Designing a minibinder against a putative nitroreductase

How can a small helical protein fit a surface that mixes greasy methionines and leucines, charged side chains, and loops whose backbones offer hydrogen bonds? That is the problem posed by this site on a putative nitroreductase TM1586 domain-containing protein from the Terrabacteria group. Every structure and outcome here comes from prediction, and no binding has been measured.

The target sequence: MNTEVIRERKSVRTYKKQEIPEQTLDKVKNYLQKDTGLFEVPIEFTILNAKNDNVSSPVIIGADTYIAGKYRRQKNAEISFGYAFEKFVLYATSLGLGTVWLAATIDRKAFEKAVHLKEDEVMPAVTPLGFAAEKRSIREGMMRKGLKSDSRRPFEQLFFQDDFQKPLNQAASGIWNLPLEMVRLAPSATNKQPWRAVAEKDRVHFYEKKTKGYAKESTGDIQKVDLGIALCHFEIAAEESGLKGRFIQTDPGIPVAENTEYIATFELEG

The starting binder, with three helices: MTKEELKEVLEFLESIEEFFEEKGGSDDNDDYLERLEELIDEVKEALKKDDYDDAIEKVSEFIFYNPR

Computed backbone of the complex, before any changes:
């Protein structure tokens, strides 16, 4: 996968009444069996059929297939979920399939029943899967036109050099330019863009800027899910650029505001 | 946005409300459903006043509630 897939990804709510070819669906099944979580937190995916599993969403037209993800409650689970679910979204995009993250706009009880959700598990989100319709519905088009849903905060408002006192100039961001730009373009719940990053010579530290009310017992801390999405985008861009590194969790001790939490560090090897 | 387009948006919003009236809500989308009810009322008022700028802004804000 590469950064072109990140740029191609879009939210698809209207689907052709066209079955996913068996060969393509087999690729999806094989991909979803892989351990794609982060920080050794596994994410379990289930492929569902709208009719057979009695699952639905009022904002989706034409999709017969849904993918649901769940995890067992534990440290880093929301981050791992965002990372793994977005990797799947991008993989599906590379196969020519449309998706959209859904959380609030689903028959949640039906989905949770279909995945046999246990008391110690959380199902933060699902996605339909299928071929995008050539024309979007008027309703979907109007809602997207009314929002600049692709709007993003300026690079220098999200990313910093050495500590939070010095904004990172995009033109002078060197090896971090493409990876951080892919983070800036990442999707987030209600477009809150909760990611902040502090770059150093050989590492980038990621932080969550918290929004009140975004952590819920039933669905977890959805902004940590967004941070997982950001880490996914960063890693794809880093790999495309030939950067070799890994995510670790060692807090650098950089002073933060009260509403800002350290999440992870990308550390270059060697 | 035209009056006819805003009427279609209203029908769509009402269909979402009807869906959750039938299926039931949950504590994880209480805020979404509360805002949806408010937005329906605001769009209806915009249609009565024939003044769509405020309605466009409010529809826009609604899409940011838990989208990805």
């Amino acid at each position: 996968m590469n950064t072109e897939v990140i740029r191609e990804r879009k939210s698809v709510r209207t689907y052709k009444k066209q079955e996913i070819p068996e060969q393509t669906l087999d690729k999806v099944k094989n991909y979803l069996q892989k351990d794609t979580g982060l920080f050794e937190v596994p994410i379990e995916f289930t492929i569902l059929n709208a009719k057979n599993d009695n699952v639905s969403s009022p904002v989706i037209i034409g999709a017969d297939t849904y993918i649901a993800g769940k995890y067992r409650r534990q440290k880093n689970a929301e981050i791992s979920f965002g990372y793994a679910f977005e990797k799947f979204v991008l993989y599906a995009t590379s196969l020519g399939l449309g998706t959209v993250w859904l959380a609030a706009t689903i028959d949640r009880k039906a989905f949770e029943k279909a995945v046999h959700l246990k008391e110690d598990e959380v199902m933060p989100a699902v996605t339909p899967l299928g071929f995008a319709a050539e024309k979007r519905s008027i309703r979907e088009g109007m809602m997207r036109k009314g929002l600049k849903s692709d709007s993003r905060r300026p690079f220098e408002q999200l990313f910093f050099q050495d500590d939070f006192q010095k904004p990172l100039n995009q033109a002078a961001s060197g090896i971090w330019n493409l990876p951080l730009e892919m983070v800036r373009l990442a999707p987030s719940a209600t477009n809150k863009q909760p990611w902040r990053a502090v770059a150093e010579k050989d590492r980038v530290h990621f932080y969550e800027k918290k929004t009140k009310g975004y952590a819920k017992e039933s669905t977890g801390d959805i902004q940590k899910v967004d941070l997982g999405i950001a880490l996914c985008h960063f890693e794809i861009a880093a790999e495309e650029s030939g950067l070799k590194g890994r995510f670790i969790q060692t807090d650098p001790g950089i002073p933060v505001a009260e509403n800002t939490e350290y999440i992870a560090t990308f550390e270059l090897e060697g | 946005m035209t009056k006819e387009e805003l009427k279609e948006v209203l029908e769509f919003l009402e269909s979402i409300e009807e869906f959750f009236e039938e299926k039931g809500g949950s504590d994880d989308n209480d805020d979404y459903l509360e805002r949806l009810e408010e937005l329906i009322d605001e769009v209806k008022e915009a249609l009565k006043k024939d003044d769509y700028d405020d309605a466009i802004e409010k529809v826009s804000e609604f899409i940011f509630y838990n989208p990805r």

Each variant changes the incumbent, the best binder so far, and is compared with it.

The binder's Asp31, in helix 2, forms a salt bridge with the target's Lys216. What does Asp31→Tyr do? The modelled interaction gets weaker. The tyrosine finds no lasting partner, so a charge pair seems to be surrendered for nothing.

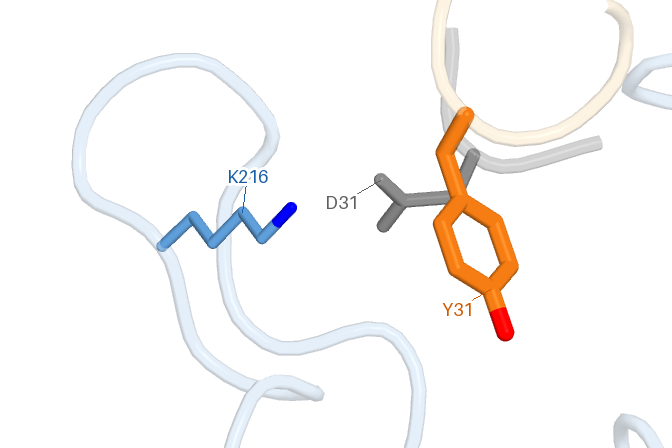
Asp31→Tyr near Lys216, with the old side chain gray, the new one orange and target residues blue. In every panel, a dashed line is a polar contact in that particular model; only those that persist from model to model count as bonds in the text.

Ser60, in binder helix 3, lies against the target's Gly146 and Leu147 and hydrogen-bonds to the Gly146 backbone. How does Ser60→Val fare? The prediction hardly moves, and the incumbent stays. Valine meets the target's Met142 and Leu147, and this nonpolar contact may offset the lost bond.

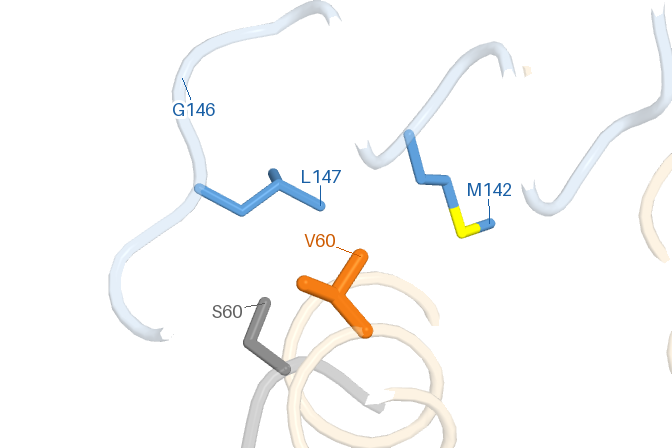
Ser60→Val beside the target's Met142, Gly146 and Leu147.

In the binder, Glu8 of helix 1 touches the target's Ile138, while the loop residue Asp28 contacts the target's Thr219 and pairs with its Arg108. What follows from Glu8→Leu with Asp28→Glu? The modelled interaction is essentially unchanged, and neither is kept. Leucine only grazes Ile138. Glutamate retains both neighbours but loses the salt bridge and approaches the target's like-charged Glu112, suggesting that the bridge is dispensable.

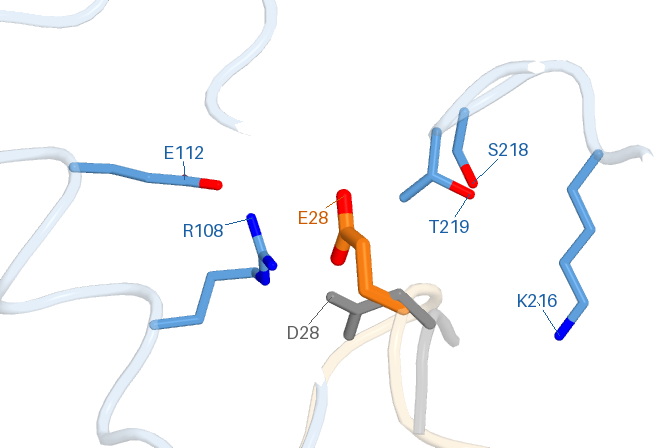
Asp28→Glu among the target's Arg108, Glu112, Lys216, Ser218 and Thr219.

Lys7, in binder helix 1, has no regular contact with the target. Does Lys7→Glu matter? It is expected to hurt. Glutamate makes no contact either, though the binder's Asn29 loses its hydrogen bond to the backbone of the target's Ala104. Local contacts do not explain this result.

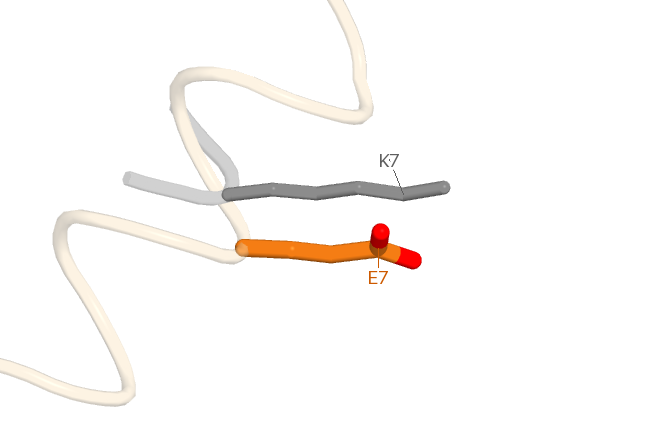
Lys7→Glu, with no target residue close enough to draw.

The binder's Tyr32, in helix 2, rests on the target's Ala104 and Thr105. What comes of Tyr32→Asn? A weaker modelled interaction. Asparagine hydrogen-bonds to the Ala104 backbone, but the binder shifts and its Asn29 loses the bond to that residue. The ring probably supplies a broad support that a small amide cannot.

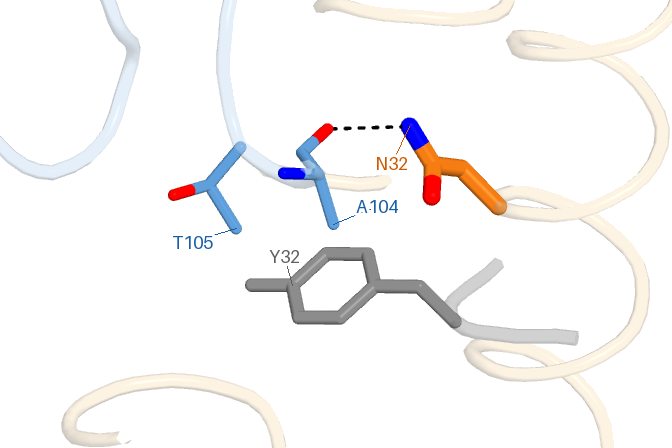
Tyr32→Asn beside the target's Ala104 and Thr105.

Phe20, in binder helix 1, covers the target's Pro58, Thr105 and Ile106. What if Phe20→Leu accompanies Ser60→Val, at the serine bonded to the target's Gly146? The modelled interaction gets much weaker. Valine sits against Gly146 and Leu147, while leucine scarcely reaches the target's Ala104 and Ile106. The binder's Asn29 also lets go of Ala104. Since the valine was neutral alone, losing the phenyl ring is the likelier cause.

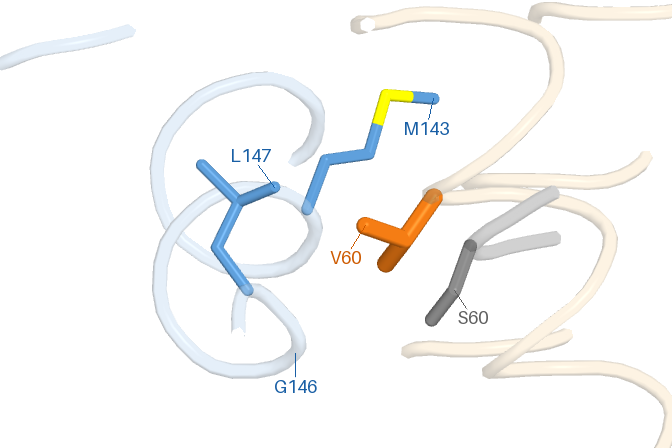
Ser60→Val beside the target's Met143, Gly146 and Leu147.

The binder's Val59, in helix 3, touches the target's Met143. Its terminal Arg68 lies against the target's Trp101, Ser188, Ala189 and Val225, hydrogen-bonds to Ser11 and Ile222, and pairs with Asp226. How do Val59→Ala and Arg68→Ala compare? They are expected to hurt. The binder shifts, Ala59 only brushes Met143, and Ala68 meets the target's Tyr214 instead. Losing the arginine's network is a plausible reason, though the two changes are not separated.

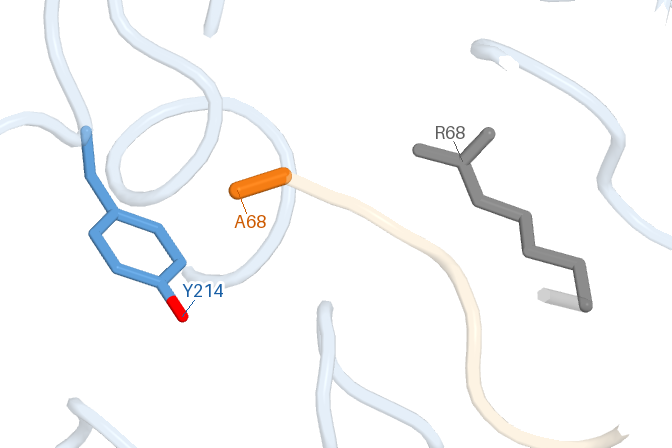
Arg68→Ala near the target's Tyr214, with the old binder laid onto the new pose.

Phe12, in binder helix 1, contacts the target's Val59 and Arg139, and the binder's Asp28 still pairs with the target's Arg108. What happens with Phe12→Tyr and Asp28→Ile? The modelled interaction gets stronger, and this becomes the incumbent. Tyrosine lies against the target's Arg139 and Met143, while isoleucine stays on Arg108 and Thr219 without a salt bridge. Nonpolar contact may suit the arginine's hydrocarbon stem, but either change could be responsible.

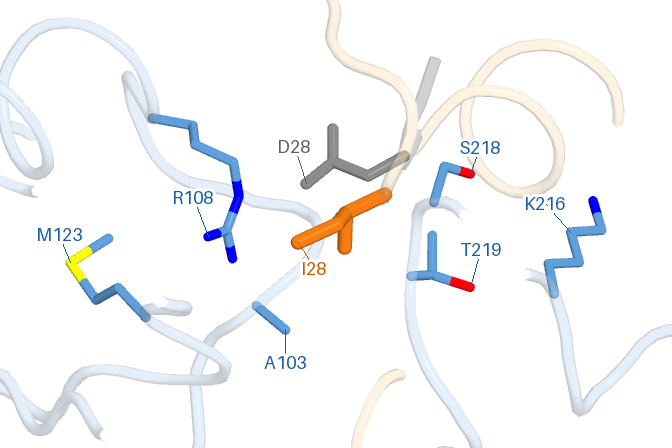
Asp28→Ile among the target's Ala103, Arg108, Met123, Lys216, Ser218 and Thr219.

The binder's Ile56, in helix 3, skims the target's Gly146, while its Phe20 still covers Pro58, Thr105 and Ile106. What is the effect of Phe20→Leu with Ile56→Phe? The pair is expected to hurt. The new ring reaches the target's Met142, Met143 and Gly146, but leucine again makes only glancing contact. Both variants carrying Leu20 lose ground, which suggests that it underfills this patch.

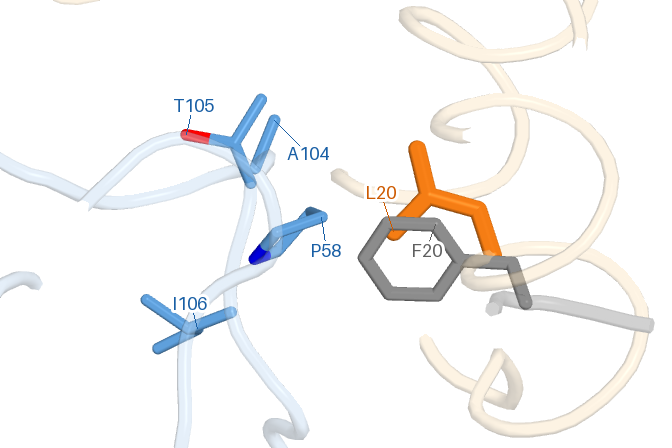
Phe20→Leu beside the target's Pro58, Ala104, Thr105 and Ile106.

In the incumbent, Asn66 at the end of helix 3 lightly touches the target's Arg13 and Thr190. Where does Asn66→Tyr lead? It is expected to help, and it is carried forward. The ring settles against Thr190, and the binder's neighbouring Tyr65 gains contact with the target's Ser151. The larger side chain probably fills space that asparagine left open.

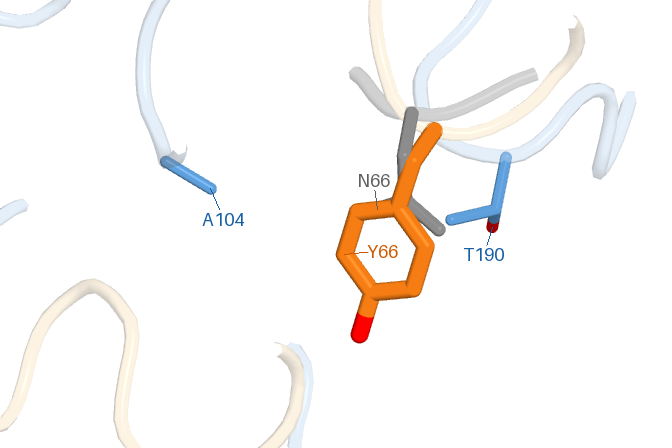
Asn66→Tyr beside the target's Ala104 and Thr190.

Pro67, in the binder's tail, makes faint contact with the target's Arg13, Val100, Trp101 and Leu102. What about Pro67→Asp? The modelled interaction stays about level, so proline remains. Aspartate pairs with Arg13, touches Leu102 and hydrogen-bonds to the target's Thr105. However, the binder's Arg68 loses its bond to the backbone of the target's Ile222, perhaps cancelling the gain.

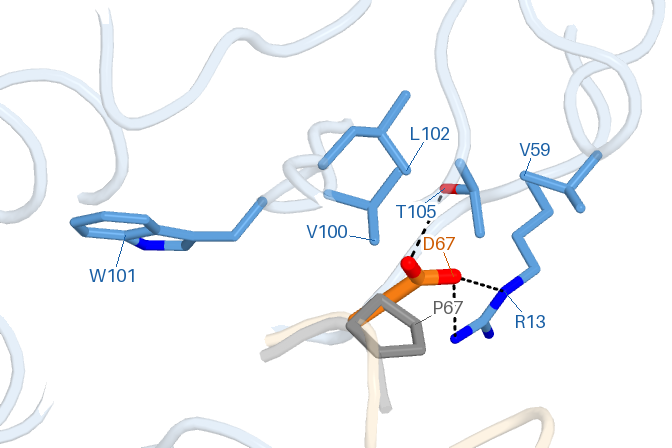
Pro67→Asp among the target's Arg13, Val59, Val100, Trp101, Leu102 and Thr105.

The binder's Tyr12 lies on the target's Arg139 and Met143, and its Tyr66 on Thr190. How do Tyr12→Met and Tyr66→Leu turn out? The modelled interaction gets far weaker. No reliable pose emerges, so new contacts cannot be read. Removing two rings may cost too much packing, but each one's share is unknown.

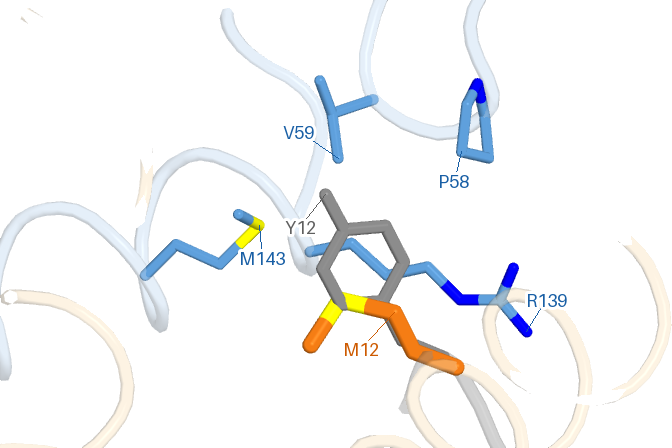
Tyr12→Met with the target's Pro58, Val59, Arg139 and Met143.

The binder's Ile56 and Pro67 still make only light contact, with the target's Gly146 and with Arg13 and Val100 to Leu102, respectively. What do Ile56→Met and Pro67→Glu bring? A stronger modelled interaction, and a new incumbent. Methionine merely brushes the target's Met142, Met143 and Gly146. Glutamate lies along the target's Leu102 to Thr105, hydrogen-bonding to the backbones of Ala103, Ala104 and Thr105 and to the Thr105 side chain. One carbon longer than aspartate, it plausibly reaches backbone NH groups that suit a carboxylate, although methionine may contribute too.

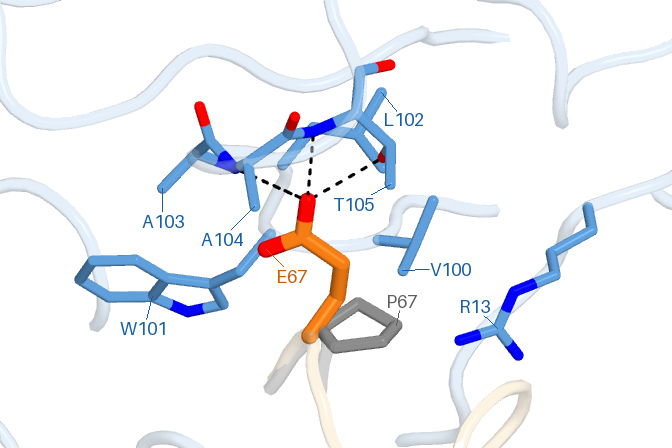
Pro67→Glu beside the target's Arg13 and its loop from Val100 to Thr105.

The binder's loop residue Asp27 hydrogen-bonds to the target's Lys216 and Ser218, and its Tyr32 rests on Ala104 and Thr105. What results from Asp27→Glu with Tyr32→Glu? They are expected to hurt badly. Glu27 has no stable partner, Glu32 hardly meets Ala104, and the binder's Phe20 loses the target's Pro58 and Ile106. The earlier asparagine result makes the missing ring a suspect, but the lost loop bonds may matter as well.

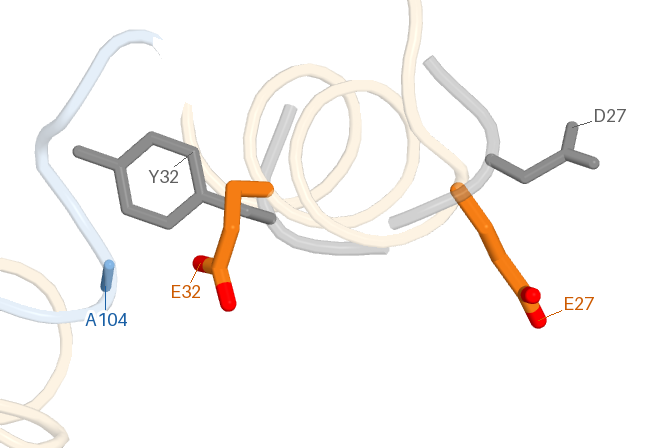
Asp27→Glu and Tyr32→Glu with the target's Ala104, the old binder laid onto the new pose.

In binder helix 3, Phe64 contacts the target's Arg13, Glu140, Met143, Arg144 and Leu147. Tyr65 touches the target's Leu147 and Asn191 and shares a backbone hydrogen bond with Thr190. How do Phe64→Lys and Tyr65→Phe fare? The modelled interaction weakens. Lysine pairs with the target's Asp150 and hydrogen-bonds to the Met143 and Gly146 backbones. Phe65 keeps the Thr190 bond but leaves Leu147 and Asn191. The new polar links apparently fail to repay the lost packing, though neither change is tested alone.

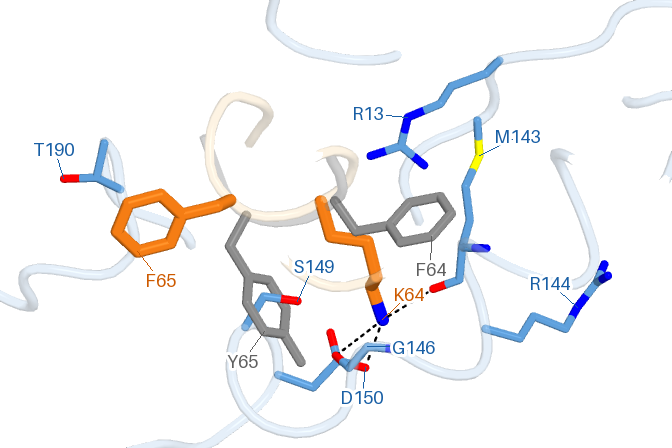
Phe64→Lys and Tyr65→Phe among the target's Arg13, Met143, Arg144, Gly146, Ser149, Asp150 and Thr190.

The best design carries Phe12→Tyr, Asp28→Ile, Ile56→Met, Asn66→Tyr and Pro67→Glu. Its modelled interaction is much stronger than the starting binder's, and its interface is predicted with confidence.

Its sequence: MTKEELKEVLEYLESIEEFFEEKGGSDINDDYLERLEELIDEVKEALKKDDYDDAMEKVSEFIFYYER

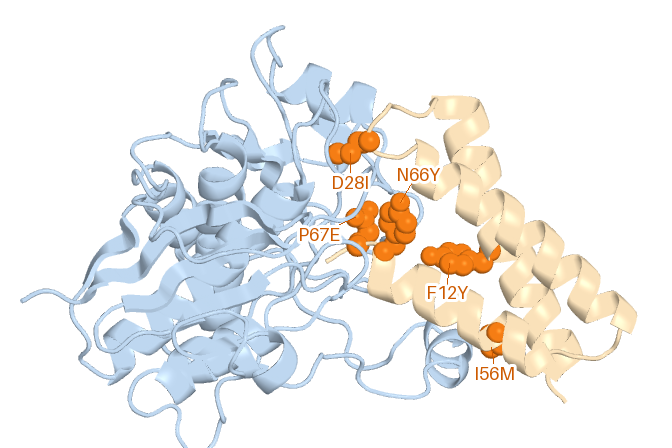
The final complex, with the target pale blue, the binder pale orange and side chains that differ from the start as orange spheres.

What does this target want? The predictions favor aromatic rings at binder positions 12 and 64 around the target's Met143, at 20 and 32 beside its Thr105, and at 66 against its Thr190. They favor a tail with Glu67 along the target's Ala103 to Thr105 backbone and Arg68 paired with its Asp226, although support for several of these choices comes from paired changes. In the binder, position 28 needs no charge and position 60 tolerates valine, while Lys7, Asp27, Asp31 and Tyr65 seem best left alone. Above all, the predictions argue against trading well-seated rings for smaller or charged side chains, even when those make new hydrogen bonds.